The binder covered a surface on an ACT domain-containing protein from Streptomyces where an exposed strand runs beside an alanine-rich helix. The strand offered backbone hydrogen bonds, the helix offered a largely nonpolar face, and charged residues lay around the rim.

Target sequence: MLQLEVVAMPLAVARVASILAHRQFDLITMDVAAPVDGLRRITIEVDTADEIKLQQLVKFLNRAPEVVTVS

The starting design was a 76-residue minibinder with three helices, a short strand that paired with the target's strand, and a long loop between the second and third helices.

Starting sequence: SDAEDAALVQETPYHLNRKEIRTIQAILAEVLAENGLGAEGDDDDEPIPEHVLHLFTKKFLRYVAKVIRRRAAEAQ

Computed backbone of the complex, before any changes:
């Protein structure tokens, strides 16, 4: 399960969604919290045991300028 | 309207299940194909062009707003 904090703007969440959709990761759920102090927490469940694929996902998410944290 | 959809998605917490996520994936695939993209054989490090991202964003916000409204109606 991955947790992100992103800048609270419509483009930010859309860019994250585009990264996830473009790389065709098998996502189970995506939860987007209400904005707090200009940030939104995004929680993602991924249906993969492949550690290499998970590391690639984290790499791509961290490249997005609107992503503050990935954990 | 697009402005109303964006405002709703900006303010509201929401949860997407596997089916809704697959619909979003299909939306991106459609936008990519319309712009001459979409093959997974492209450079892995190359980001989606900004104009394609903005087209996707519009459709993404419209779809998520629809999901939010549908669930609000079901909760009443």
């Amino acid at each position: 399960m991955l947790q992100l904090e992103v800048v609270a703007m419509p483009l930010a969440v859309a860019r994250v969604a585009s990264i996830l959709a473009h790389r065709q990761f098998d996502l189970i759920t995506m939860d987007v919290a209400a904005p707090v102090d200009g940030l939104r927490r995004i929680t993602i469940e991924v249906d993969t045991a492949d550690e290499i694929k998970l590391q690639q996902l984290v790499k791509f998410l961290n490249r997005a300028p609107e992503v503050v944290t990935v954990s | 309207s697009d402005a109303e959809d964006a405002a709703l998605v900006q303010e509201t917490p929401y949860h997407l299940n596997r089916k809704e996520i697959r619909t979003i994936q299909a939306i991106l695939a459609e936008v990519l194909a319309e712009n001459g993209l979409g093959a997974e054989g492209d450079d892995d490090d190359e980001p989606i062009p900004e104009h394609v991202l903005h087209l996707f964003t519009k459709k993404f916000l419209r779809y998520v707003a629809k999901v939010i409204r549908r669930r609000a109606a079901e909760a009443q």

All structures and outcomes here came from computational prediction, and real binding may differ. Each candidate was made from the best design so far and compared with it, and substitutions always refer to the binder.

## Candidate 1: L16V and F56L

Combining L16V in the strand with F56L in the third helix left predicted affinity about the same. V16 kept leucine's backbone hydrogen bond and packing with target M30. L56 still reached target S18 but lost the ring's contacts with A14 and A17, while the binder's second helix shifted its packing, perhaps compensating. Neither substitution was kept.

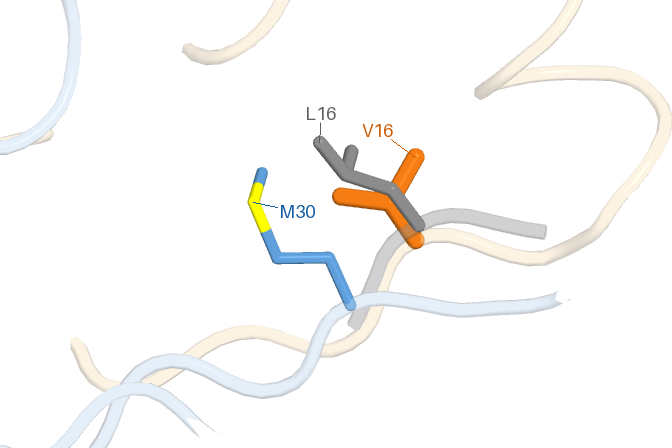
L16V beside target M30, with the old side chain in gray, the new one in orange and the target in blue. The close-ups each come from a single predicted structure, whose polar contacts are dashed; some don't hold up in repeat predictions, and the text doesn't count them.

## Candidate 2: Y14R and F60I

Y14R in the strand and F60I in the third helix were together predicted to weaken binding greatly. Y14 had paired with target V32, and the binder's F60 had covered target V13, A14 and A17. This candidate could not be placed reliably on the target, so its contacts were unknown and neither substitution could be singled out.

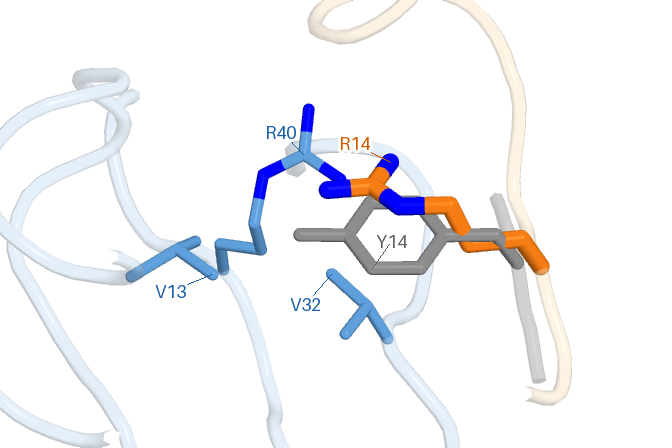
Y14R with target V13, V32 and R40.

## Candidate 3: D44E

D44E, in the long loop, scored about level with the starting design. Both residues hydrogen-bonded to target R23 through their own backbone, which probably explains why a longer side chain mattered little.

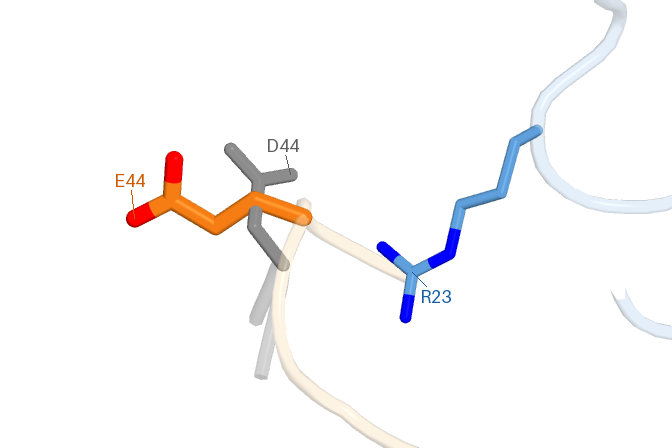
D44E next to target R23.

## Candidate 4: R18Y and L53Q

Predicted affinity hardly moved with R18Y in the second helix and L53Q in the third. Tyrosine gave up arginine's salt bridges to target D26 and D47 but kept the backbone bond to I28. Q53 stayed against target R15 and exchanged contact with L11 for a hydrogen bond to S18. Either the lost contacts contributed little or gains offset them.

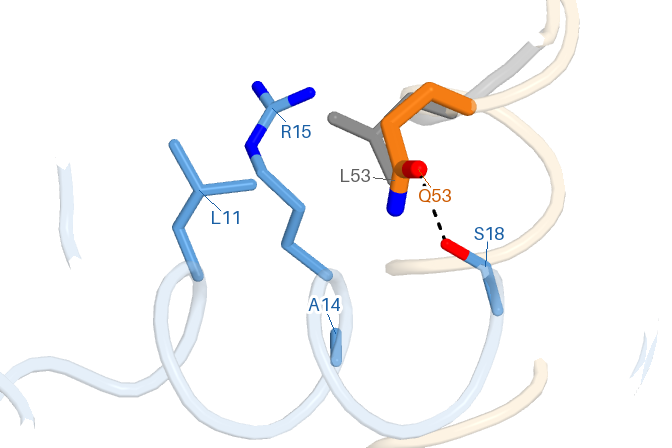
L53Q among target L11, A14, R15 and S18.

## Candidate 5: Q10N

Q10N, in the first helix, was predicted to leave binding essentially unchanged. The shorter amide preserved the contacts with target A8, M9, P10 and R40. It added a hydrogen bond to the backbone of target M9, without evident benefit.

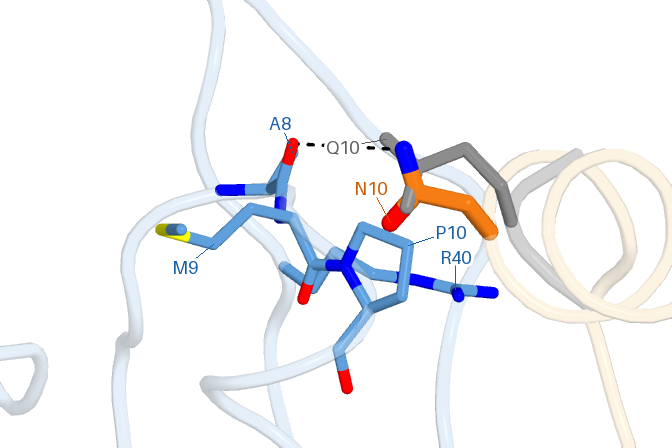
Q10N with target A8, M9, P10 and R40.

## Candidate 6: D44Q

The loop substitution D44Q made no appreciable difference to predicted affinity. The backbone bond to target R23 survived removal of the charge. The neighbouring binder residue D45 lost its salt bridge to target K59, apparently at little cost.

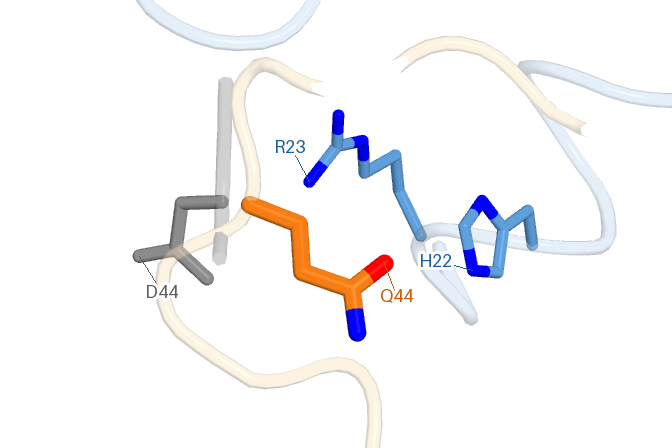
D44Q near target H22 and R23.

## Candidate 7: Q25M and D44Q

With Q25M in the second helix alongside D44Q, the design again scored about the same. Methionine still rested against target A21 but could not replace glutamine's hydrogen bond to the backbone of target F25. Q44 kept the backbone bond to target R23. The starting design remained the best design so far.

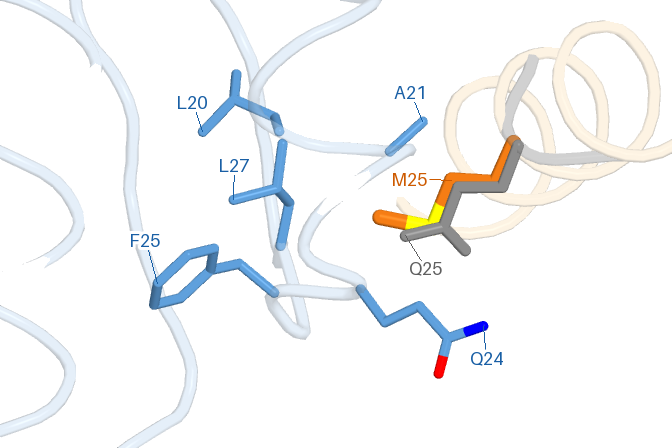
Q25M with target L20, A21, Q24, F25 and L27.

## Candidate 8: Y14F and A39L

Y14F in the strand and A39L in the long loop were together predicted to strengthen binding. Without the hydroxyl, F14 still paired with and lay against target V32. L39 reached target H22, where alanine had made no steady contact. Nearby, binder H15 left target T29 and traded its hydrogen bond to D31 for packing.

The added leucine contact was a plausible source of the gain, though neither substitution was tested alone. Both were carried forward.

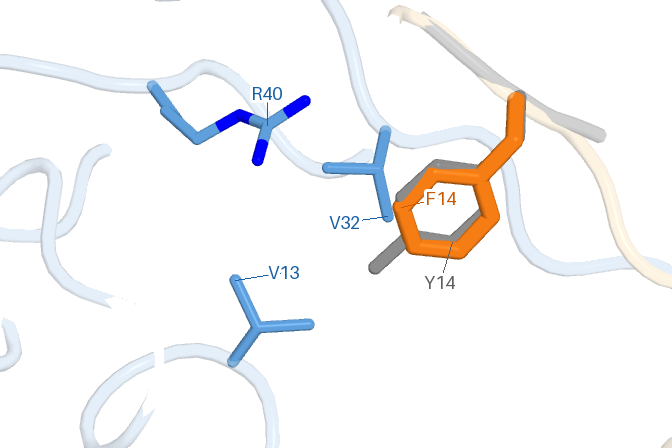
Y14F with target V13, V32 and R40.

## Candidate 9: F14R

Predicted affinity decreased sharply with F14R in the strand. The backbone bond to target V32 held, but side-chain packing there disappeared, and binder R18 lost its backbone bond to target I28. Arginine probably suited this site poorly because it replaced a nonpolar ring with a positive charge in the vicinity of target R40.

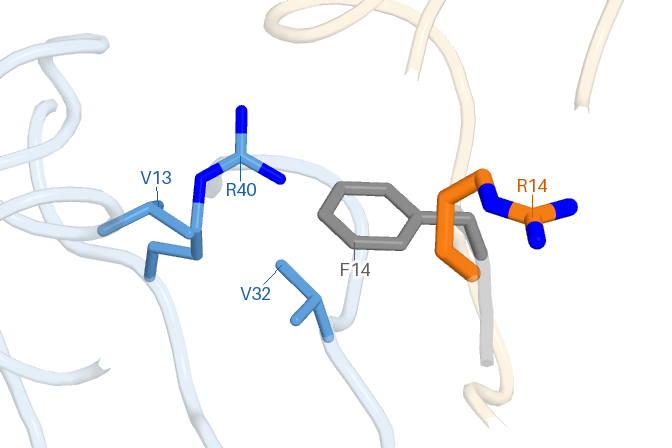
F14R with target V13, V32 and R40.

## Candidate 10: D45V

D45V, in the long loop, scored on a par with the best design so far. The salt bridges to target K59 and R63 vanished, leaving valine only grazing R23 and R63, and binder E46 lost its backbone bond to target R23. Salt bridges exposed to water often contribute little, which may have been the case here.

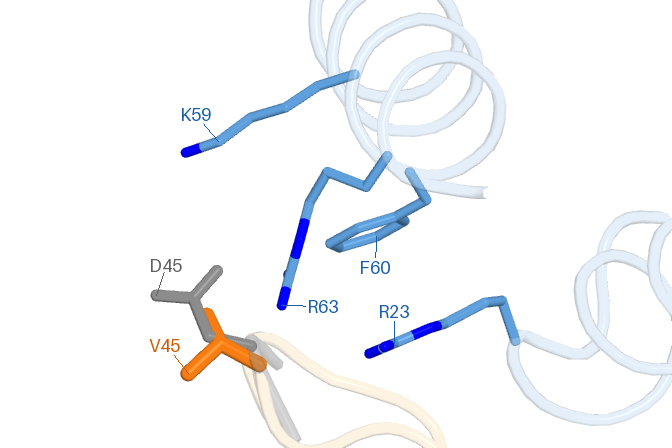
D45V near target R23, K59, F60 and R63.

## Candidate 11: L16Y and E50Q

The candidate carrying L16Y in the strand and E50Q in the third helix scored far below the best design so far. Y16 retained the backbone bond and packing with target M30, whereas Q50 lost glutamate's salt bridge to target R15. The missing charge pair, the bulk of tyrosine, or both could have been responsible.

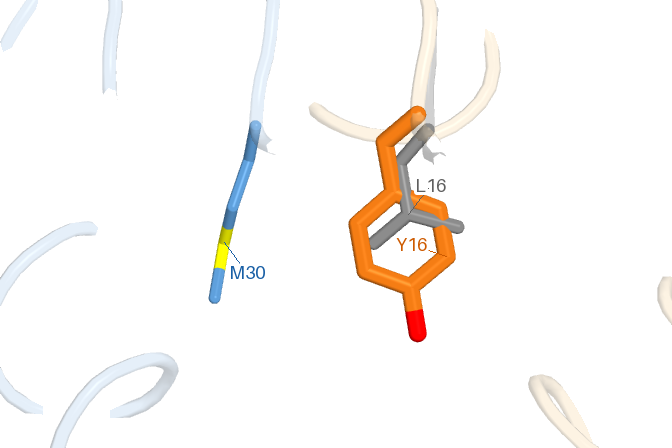
L16Y beside target M30.

## Candidate 12: F14N

F14N, in the strand, was predicted to weaken binding. Like arginine, asparagine kept the backbone bond to target V32 but lost the side-chain packing. The penalty was smaller with this neutral residue, suggesting that losing the ring carried one cost and introducing a positive charge added another.

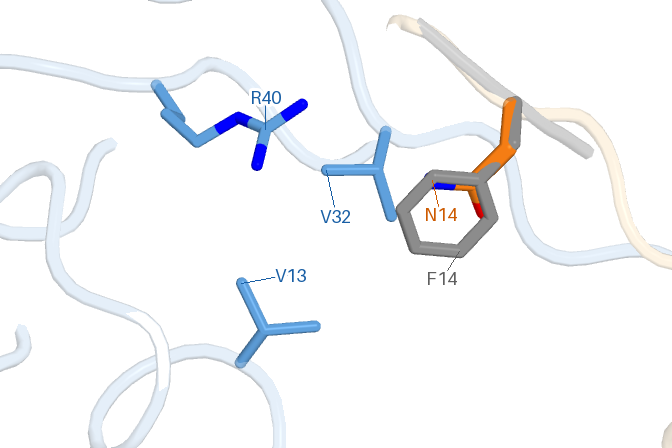
F14N with target V13, V32 and R40.

## Candidate 13: D5E

Predicted affinity held steady with D5E in the first helix. Neither acid made a lasting contact with the target. Elsewhere, binder H54 settled against target L11 without noticeable effect, and the substitution was not kept.

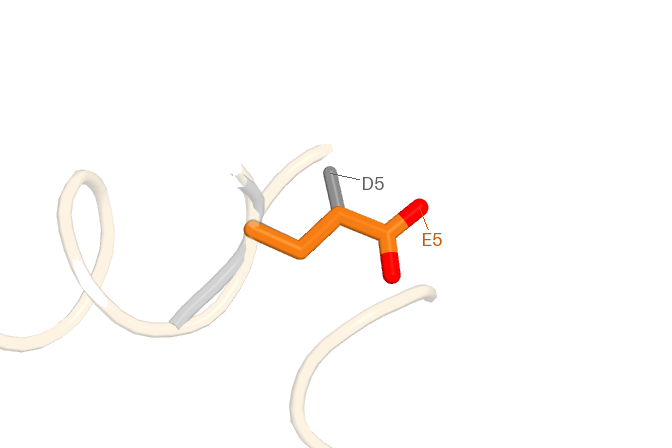
D5E, with no target residue close enough to be drawn.

## Candidate 14: F60R

F60R, in the binder's third helix, was predicted to weaken binding severely. Phenylalanine had covered target V13, A14 and A17. Arginine gained a hydrogen bond to the backbone of target P10 but lost A17, and binder L28 came away from target A21 and H22. The new bond probably could not repay the cost of putting a charge on a nonpolar patch.

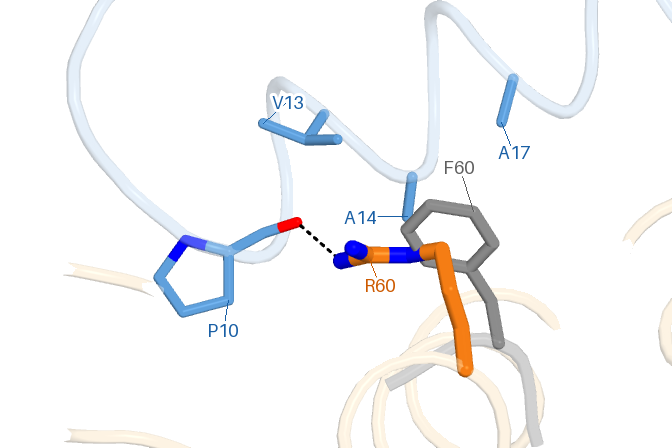
F60R against target P10, V13, A14 and A17.

## Candidate 15: T57A

Predicted affinity increased with T57A in the third helix. Threonine had packed against target L11 and A14, while alanine only brushed them, so the contacts did not explain the gain. Alanine's greater preference for helices, or an easier fit in a tight space, might have helped. T57A joined Y14F and A39L in the best design so far.

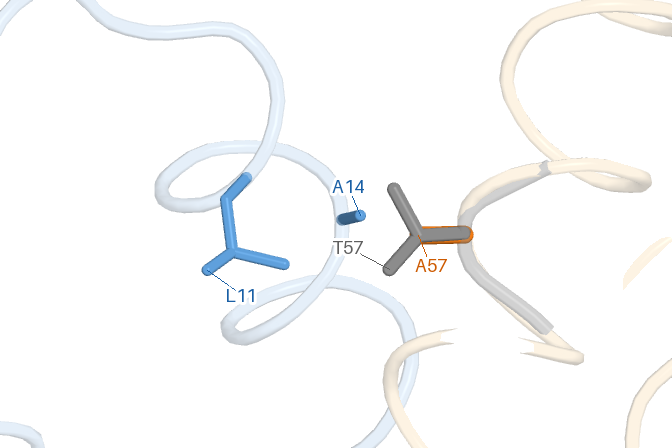
T57A facing target L11 and A14.

## Candidate 16: F14K and D44Y

Pairing F14K in the strand with D44Y in the long loop decreased predicted affinity steeply. Lysine kept both the backbone bond and packing with target V32, but brought its positive charge close to target R40. Y44 made a backbone bond to target R23, which D44 only skimmed in the best design so far. Earlier results made F14K the likelier cause, although D44Y was never tested alone.

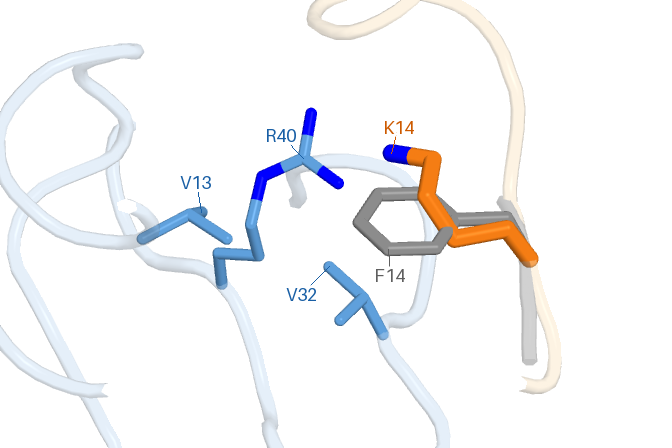
F14K with target V13, V32 and R40.

## Candidate 17: V9D and H15L

With V9D in the first helix and H15L in the strand, the candidate scored far below the best design so far. D9 kept the backbone bond to target R40, and L15 lay against target D31 as histidine had. Elsewhere, binder A6 and L53 lost contact with target P10 and L11 respectively, and binder Q10 lost its hydrogen bond to target M9. Aspartate may have unsettled the helix, or leucine may have been a poor neighbour for an acid.

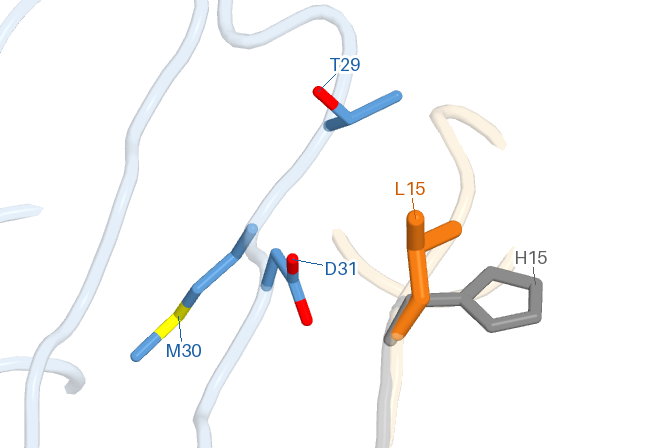
H15L beside target T29, M30 and D31.

## Candidate 18: E40A

E40A, in the long loop, was predicted to strengthen binding. Glutamate had scarcely reached target Q24. Alanine nestled against target H22 and R23, and its backbone formed hydrogen bonds with target Q24 and the backbone of H22. Binder Q25 also gained a bond to the backbone of target A21, while binder I48 lost contact with target S18. The small side chain probably let the loop approach more closely, and it was kept.

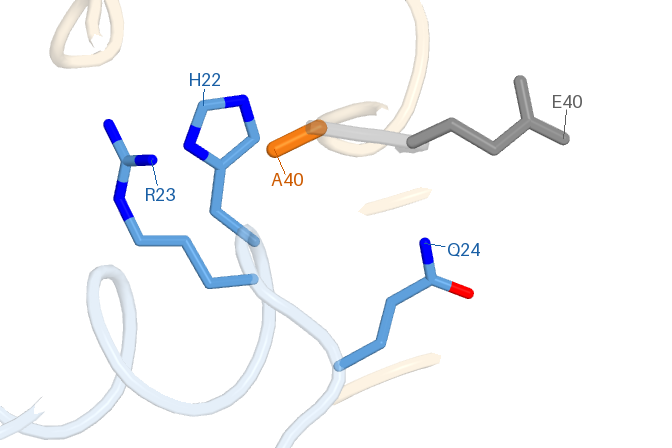
E40A with target H22, R23 and Q24.

## The resulting design and what the target favors

Candidate 18 was the best design overall. It carried Y14F, A39L, E40A and T57A, scored far above the starting design, and had a confidently predicted interface.

Final sequence: SDAEDAALVQETPFHLNRKEIRTIQAILAEVLAENGLGLAGDDDDEPIPEHVLHLFAKKFLRYVAKVIRRRAAEAQ

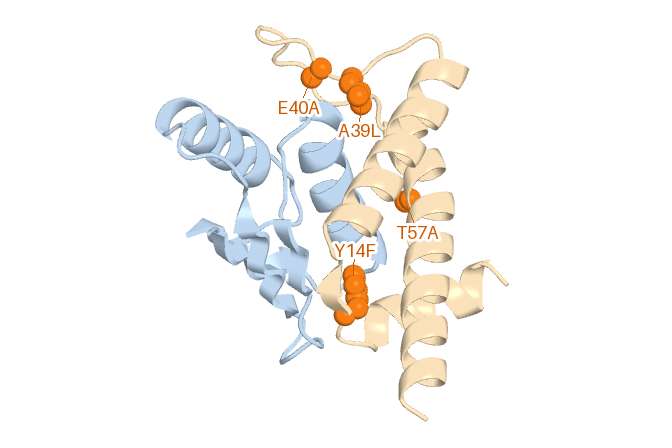
The final complex, with the target in pale blue, the binder in pale orange and side chains that differ from the start as orange spheres.

The predictions favored a binder that paired its strand with target M30 and V32 and covered the neighbouring helix with nonpolar side chains. The clearest preferences were an aromatic ring at binder position 14, against target V32, and phenylalanine over arginine at binder position 60, against target V13, A14 and A17. Alanine was favored at binder positions 40 and 57, where the chains came close. Leucine at 39, against target H22, belonged to a favorable pair.

Binder positions 10, 18, 25, 44, 45, 53 and 56 each tolerated a substitution, sometimes despite losing a salt bridge or hydrogen bond. Evidence from paired substitutions, which is less certain, supported keeping binder V9, H15 and E50, with leucine or valine at 16. Above all, the predictions argued against a small polar residue at binder position 14 and against positive charge at 14 or 60.